# Substitutions in a minibinder against a bacterial dUTP diphosphatase

The target is a bacterial dUTP diphosphatase: MKILVKRINQAARLPVYNHPGDAGLDLFSCQAMTIDPGETAAVPTGLQLAIPFGYAGLVWDKSGLALQGIHRLAGVVDAGYRGEVKIVLTNLSQTPFVITSGMKIAQLLIQPVEIPEPVEVETLDETRRGEAGFGSTGLF

The starting design is a 65-residue minibinder: DRNEQIFNETLEVVRKAAAKIKSPKKRRQWLIDTYKFLINLFKEQGISDKDVKKFAKSYVKKFLQ

Structure prediction before any mutation:
């Protein structure tokens, strides 16, 4: 399987698997910038992608950045999206976070997805889980 | 060269961020922590020891003296 990649910025780095067997392709910033404490920014990659129909790109954060209080928001890249891929990051820490050009800022998984037709019903069948969620079964 | 461009852009971003930290004590500590982070980052990116040393000297001259 191949994904097509177009560079729209000379500073862009192509997505790459860092180690054999890695689940995600590394994504890189194409510019230097900071994210101030409490701010959310879209970090440009300088890339456009052609993800095959039936798949989505899933942008995931890197554990090292997460430990520094840098968290990824959003991150579904649709198969038909041809705009620049931007990585939405928020700074939950108390200090500015510095990004350099060429720095790893996220990873991209290519995921098969189903495209179901939603069908409205008035009632649902009973299950063992029922209405339990959000830790209602384990955290209290 | 490409590394020189990355270094200059990075130094400018650090300068702007440091200027927003009003406490001189916190600003200096943040500059020290950011120095360590950036040195490790550039080494992990495969930037040569020569170029990393050049960046380190510029950073120290600009922010830590």
């Amino acid at each position: 399987m191949k994904i097509l990649v177009k560079r729209i910025n000379q500073a862009a780095r192509l997505p790459v698997y860092n180690h054999p067997g890695d689940a995600g392709l590394d994504l890189f910033s194409c510019q230097a910038m900071t994210i101030d404490p409490g701010e959310t920014a879209a970090v440009p990659t300088g890339l456009q992608l052609a993800i095959p129909f039936g798949y989505a790109g899933l942008v995931w954060d890197k554990s090292g950045l997460a430990l520094q209080g840098i968290h990824r928001l959003a991150g579904v890249v649709d198969a038909g999206y041809r705009g620049e891929v931007k990585i939405v990051l928020t700074n939950l820490s108390q200090t500015p976070f510095v990004i350099t050009s060429g720095m790893k800022i996220a990873q991209l998984l290519i995921q098969p997805v189903e495209i179901p037709e939603p069908v409205e019903v008035e009632t649902l069948d009973e299950t063992r889980r029922g209405e339990a969620g959000f830790g209602s079964t384990g955290l209290f | 060269d490409r590394n020189e461009q990355i270094f200059n852009e990075t130094l400018e971003v650090v300068r702007k961020a440091a200027a927003k930290i009003k406490s001189p004590k916190k600003r200096r500590q943040w500059l020290i922590d950011t120095y360590k982070f950036l040195i490790n980052l550039f080494k992990e990116q495969g930037i040569s020891d020569k170029d990393v040393k050049k960046f380190a000297k510029s950073y120290v001259k600009k922010f830590l003296q």

All structures and binding changes described here are computed predictions, not measurements.

1. F37M, in the binder's second helix, is predicted to destabilize the complex. The original phenylalanine lies against target F97 and M103, whereas methionine leaves both and only grazes target V98. A broad, rigid ring probably covers this hydrophobic patch better than a thin, flexible chain. The starting design remains the current lead.

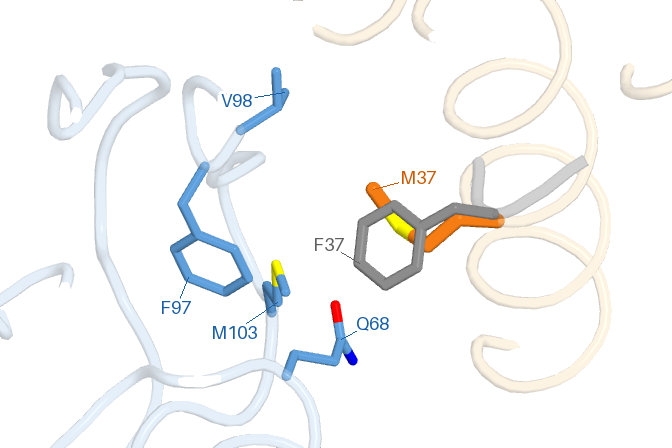
F37M beside target Q68, F97, V98 and M103, with the old side chain in gray, the new one in orange and target residues in blue. The close-ups each come from a single predicted structure, whose polar contacts are dashed; some don't hold up in repeat predictions, and the text doesn't count them.

2. F42W, further along the second helix, makes no clear difference to predicted binding. Both aromatic side chains rest against target T100, so the larger ring seems to fit without finding a new partner. The current lead keeps F42.

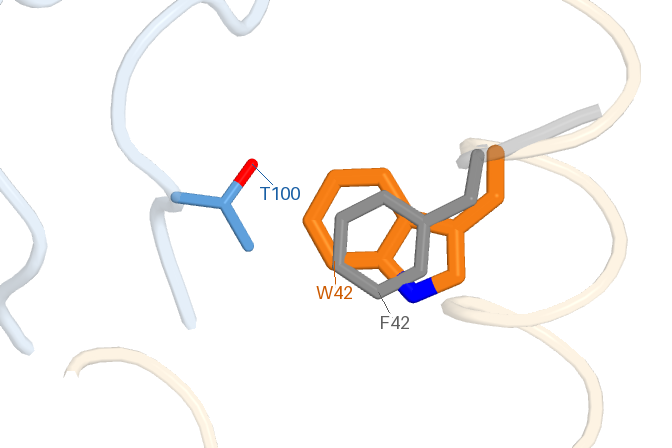
F42W next to target T100.

3. Pairing R2Y with F37M is expected to hurt a great deal. Near the start of the first helix, R2 contacts target A11 and hydrogen-bonds to target S101, but tyrosine only skims these residues and target Q10. M37 again abandons target F97 and M103. Since F37M alone costs less, losing the arginine's contacts probably adds to the damage. Both substitutions are dropped.

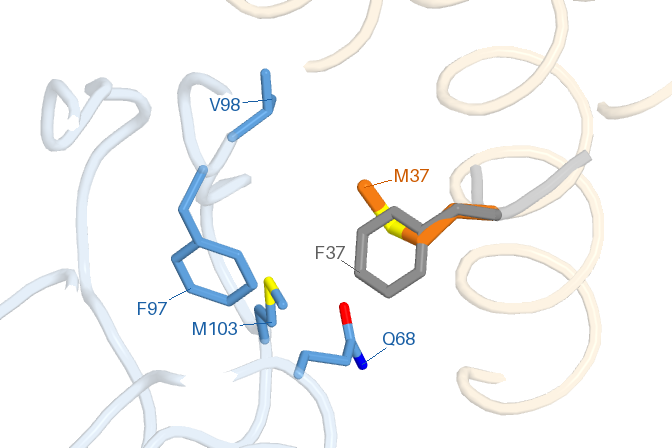
F37M with target Q68, F97, V98 and M103.

4. With L38V in the second helix, the complex is predicted to be less stable. Leucine only brushes target V98 and T100, and valine actually sits more firmly against T100. Elsewhere, binder A17 gains contact with target T34 while binder L41 loses target T100. These trades do not clearly explain the result, though valine's lower preference for helices could contribute. L38 stays.

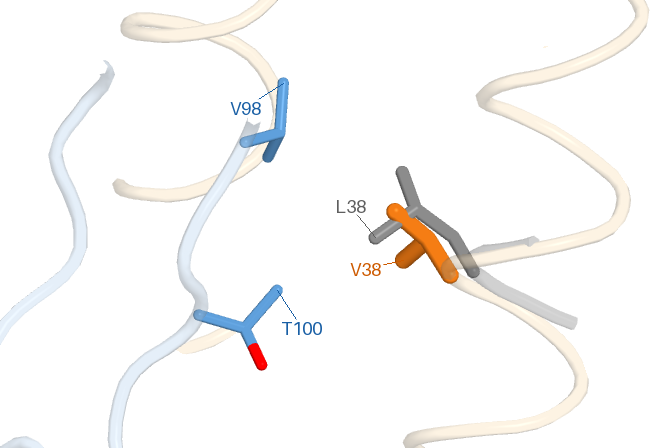
L38V alongside target V98 and T100.

5. V14N and K20E, both in the first helix, are together expected to hurt badly. The model cannot place this design reliably, so its new contacts are unknown. In the current lead, V14 makes a hydrophobic contact with target V98, and K20 forms a salt bridge with target D36. A polar amide against valine and an acid facing aspartate are both plausible liabilities, but this design cannot separate them. Neither is kept.

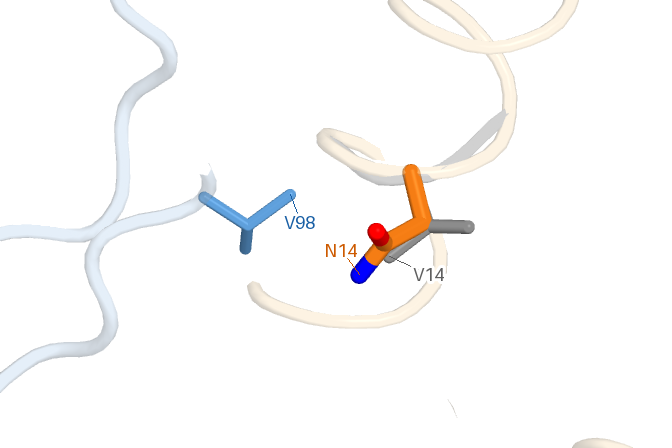
V14N near target V98, with the variant overlaid on the earlier design's pose.

6. The combination of A17T and K57E is predicted to stabilize the complex. In the first helix, A17 touches only target P96. Threonine preserves that contact and also reaches target T34, both resting against it and forming a hydrogen bond. Position 57, in the third helix, has no lasting contact with the target as either residue.

   Binder R2 also gains a hydrogen bond to the backbone of target A11, while binder V13, V14 and W30 lose contact with target T34, V98 and T95, respectively. The threonine is the likelier source of the gain, although neither substitution is tested alone. Both are carried into the new current lead.

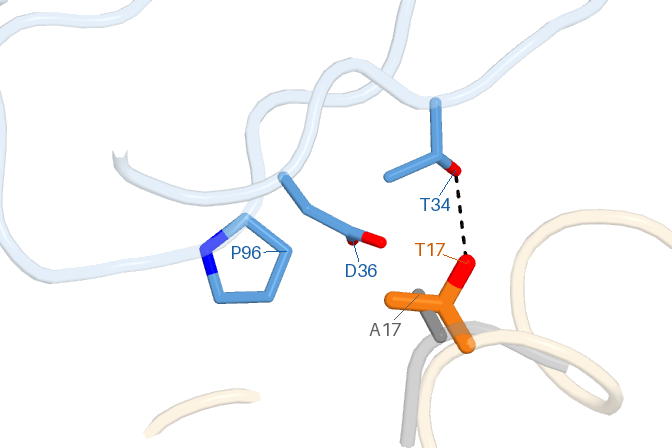
A17T among target T34, D36 and P96.

7. F37M together with A56G is expected to hurt. Methionine now settles against target V98, but still gives up the phenylalanine's contacts with target F97 and M103. Position 56, in the third helix, does not engage the target before or after, though glycine could loosen that helix. The result fits the earlier cost of F37M, and the current lead is unchanged.

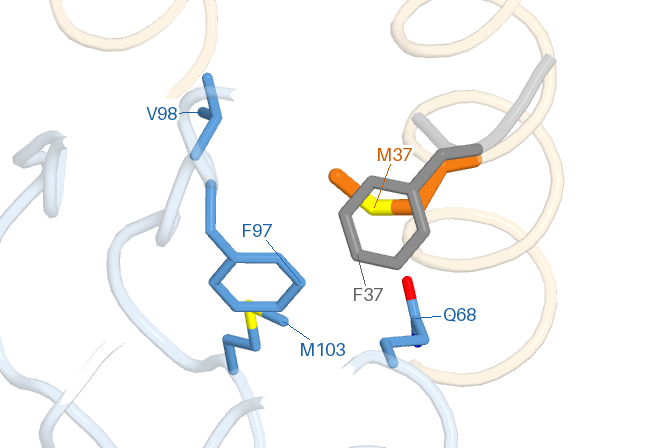
F37M shown against target Q68, F97, V98 and M103.

8. A design carrying R2Q and W30K is predicted to destabilize the complex severely. No dependable binding arrangement emerges. In the current lead, R2 contacts target A11 and hydrogen-bonds to its backbone. W30, in the second helix, covers target P96 and V98 and hydrogen-bonds to the P96 backbone. Lysine would be a poor replacement for a large ring on that nonpolar surface, and glutamine has less reach than arginine. Either could be responsible, and both are discarded.

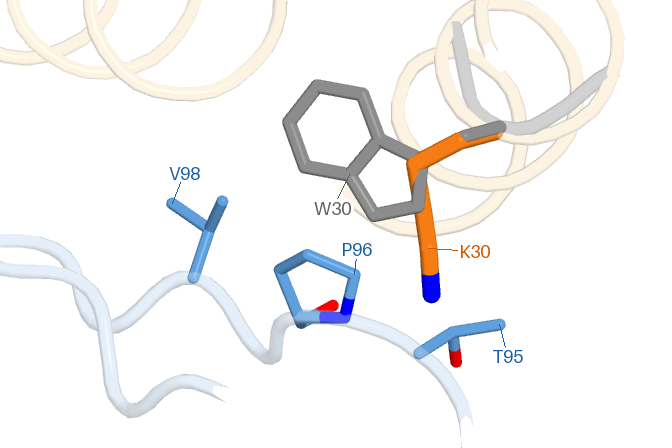
W30K near target T95, P96 and V98, with the variant overlaid on the earlier design's pose.

9. E9R combined with F37M is expected to hurt substantially. The model finds no convincing placement for this binder. E9, in the first helix, only grazes target A32 and S101, while F37 supplies the contacts with target F97 and M103. The loss exceeds that of F37M alone on the starting design, hinting that the charge reversal adds a cost, but E9's faint contacts do not explain why. Neither substitution goes forward.

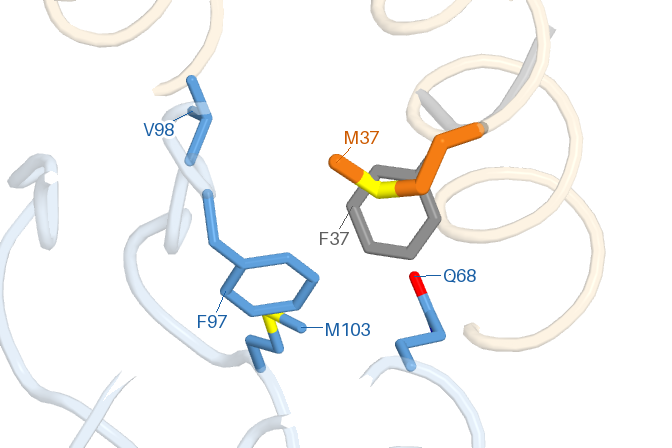
F37M and the surrounding target residues Q68, F97, V98 and M103.

10. For K20L with F37Q, the prediction is a strongly destabilized complex. The binder's position is too uncertain to read new contacts. Leucine cannot form the salt bridge that K20 makes with target D36, and glutamine would offer a polar group to target F97 and M103 in place of an aromatic ring. The share of each substitution is unknown, and the current lead stands.

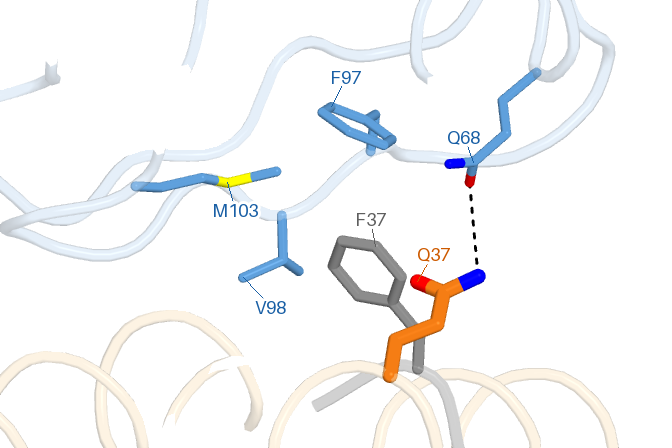
F37Q near target Q68, F97, V98 and M103.

11. L41D, in the second helix, is expected to help. Leucine makes nonpolar contacts with target T100 and M103. Aspartate stays against M103 and forms a hydrogen bond with T100. One helical turn away, binder Q45 gains hydrogen bonds to target T100 and the S101 backbone, along with close contact with target G102, while binder T10 loses touch with T100.

    This target loop offers hydroxyl and backbone groups, so a short polar side chain may suit it better than leucine, both directly and by letting Q45 settle in. This design becomes the current lead.

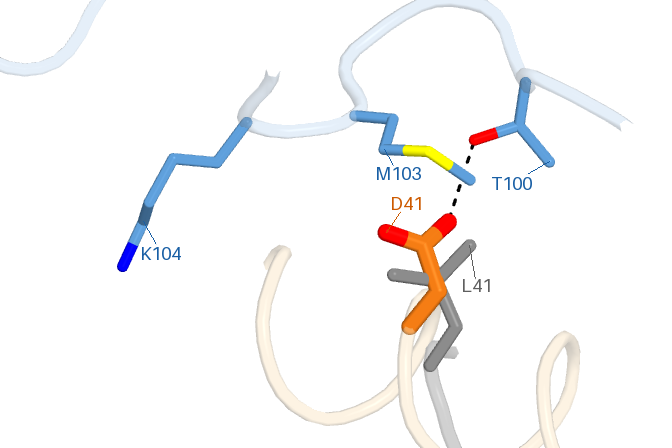
L41D beside target T100, M103 and K104.

12. I21M and Y35F together leave predicted stability about where it was. I21, in the loop after the first helix, makes no consistent contact with the target in the current lead, and methionine only just reaches target P96. Position 35, in the second helix, stays off the target with either ring. So little changes at the interface that a neutral result makes sense, and neither substitution is adopted.

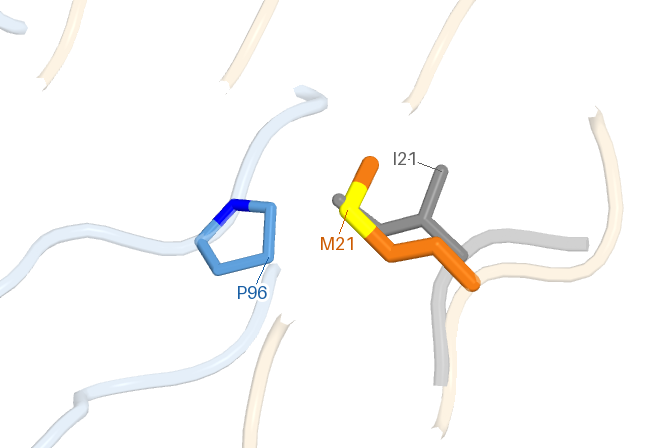
I21M next to target P96.

13. On its own, Y35F is expected neither to help nor to hurt. Neither tyrosine nor phenylalanine engages the target, so removing the hydroxyl breaks no interface bond. This also suggests that the previous pair was not hiding a gain and a loss that cancelled. The current lead retains Y35.

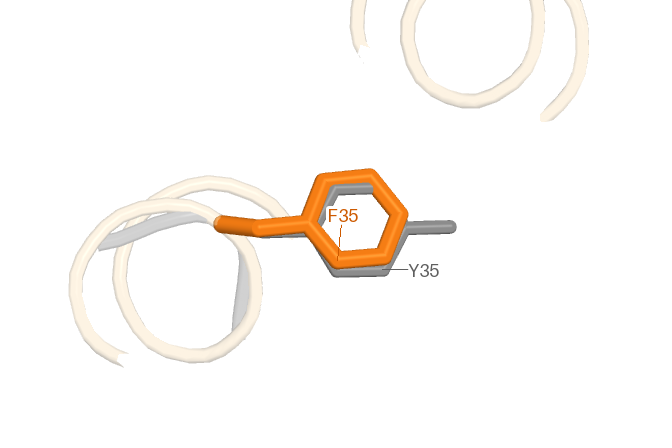
Y35F, with no target residue close enough to be drawn.

14. Q45Y, in the second helix, is predicted to destabilize the complex sharply. Glutamine hydrogen-bonds to target T100 and the S101 backbone while lying against target G102. Tyrosine keeps the G102 contact and reaches target R13, but forms neither hydrogen bond. Binder T10 also regains its contact with target T100. The new contacts apparently cannot replace an amide fitted to the loop's polar groups, so Q45 stays.

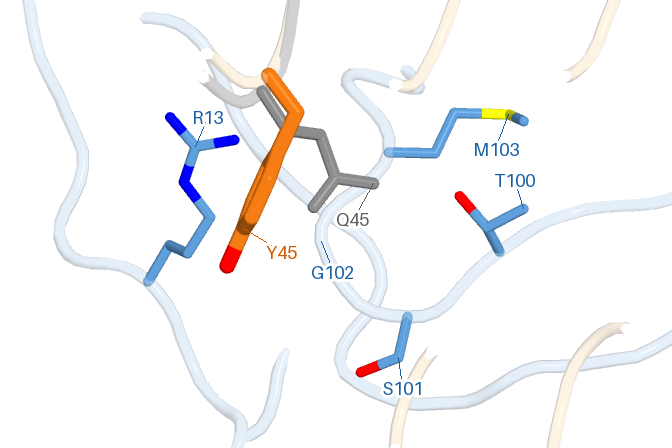
Q45Y among target R13, T100, S101, G102 and M103.

15. Predicted binding is essentially unchanged by K50A. This third-helix position has no persistent contact with the target as lysine or alanine, so removing the long, charged side chain appears to cost the interface nothing. The substitution is not carried forward.

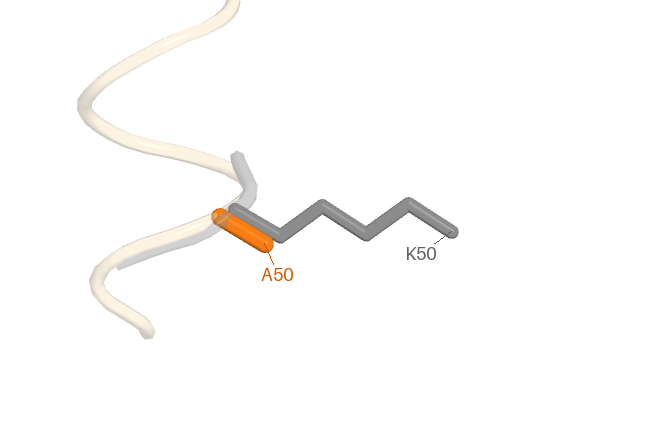
K50A, with no target residue near enough to appear.

16. K26A, early in the second helix, likewise has no clear effect on predicted stability. Neither side chain holds a contact with the target. Unlike K20, this lysine has no salt bridge across the interface to lose, and the current lead stays as it is.

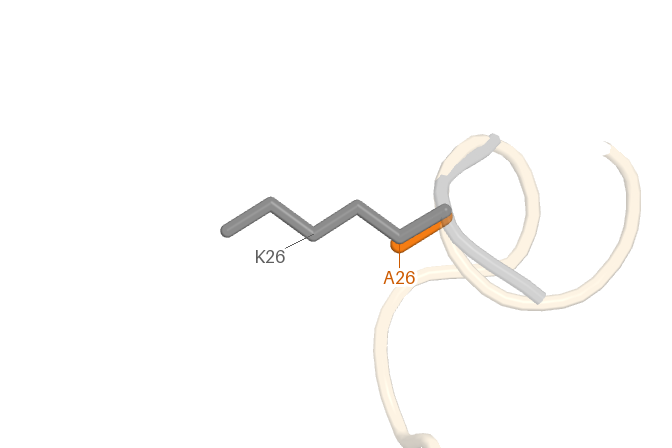
K26A, with no target residue in drawing range.

17. Combining K20E with F42A is expected to hurt. The salt bridge from K20 to target D36 gives way to two negative charges close together, and alanine loses the contact F42 makes with target T100. Binder T10 picks up contact with target T100, while the binder's own T34 loses target V98. Charge repulsion and the missing ring are both reasonable explanations, but their effects are not separated here. Both substitutions are dropped.

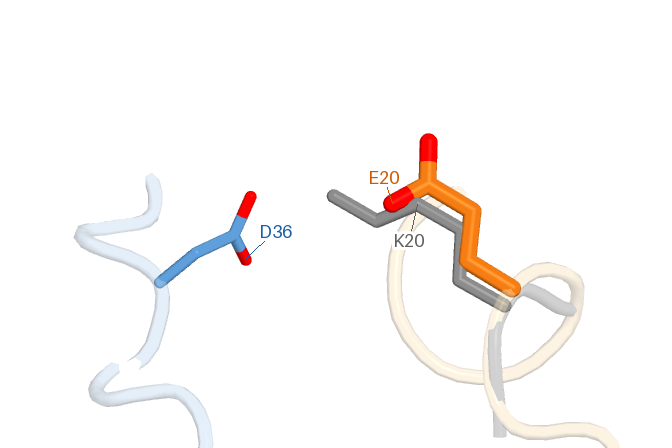
K20E facing target D36.

The best design overall is design 11, which carries A17T, L41D and K57E. It is predicted to form a much more stable complex than the starting design, with a confidently modelled interface.

Its sequence is: DRNEQIFNETLEVVRKTAAKIKSPKKRRQWLIDTYKFLINDFKEQGISDKDVKKFAESYVKKFLQ

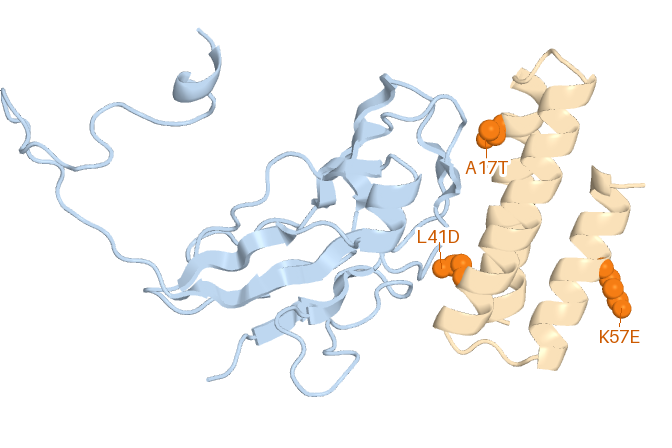
The whole final complex, with the target in pale blue, the binder in pale orange and the side chains that differ from the start as orange spheres.

The predictions favor a binder whose first two helices cover the target's nonpolar surface and meet the neighboring polar groups with matching side chains. In the nonpolar region, binder V13 lies against target A32, M33 and V98, and binder V14 and T34 also meet V98. Binder W30 covers target P96 and V98 and hydrogen-bonds to the P96 backbone. Position 37 appears to want an aromatic ring against target F97 and M103, since every design that replaces F37 fares worse. At position 42, phenylalanine and tryptophan serve about equally against target T100.

Among the polar contacts, the predictions favor a short hydrogen-bond acceptor, aspartate, at binder position 41 and a glutamine at 45, together engaging the target loop from T100 to M103. They also support threonine at 17 to bond with target T34 and a positive charge at 20 opposite target D36, although these positions are only ever changed alongside others.

The clearest things to avoid, on this computed evidence, are tyrosine at 45, methionine at 37 and valine at 38. Paired substitutions also argue for caution about removing R2, introducing arginine at 9, putting polar side chains at 14, 30 or 37, placing an acid at 20 or trimming away the ring at 42. The substitutions tried at 21, 26, 35 and 50, which have little or no contact with the target, leave predicted binding much the same.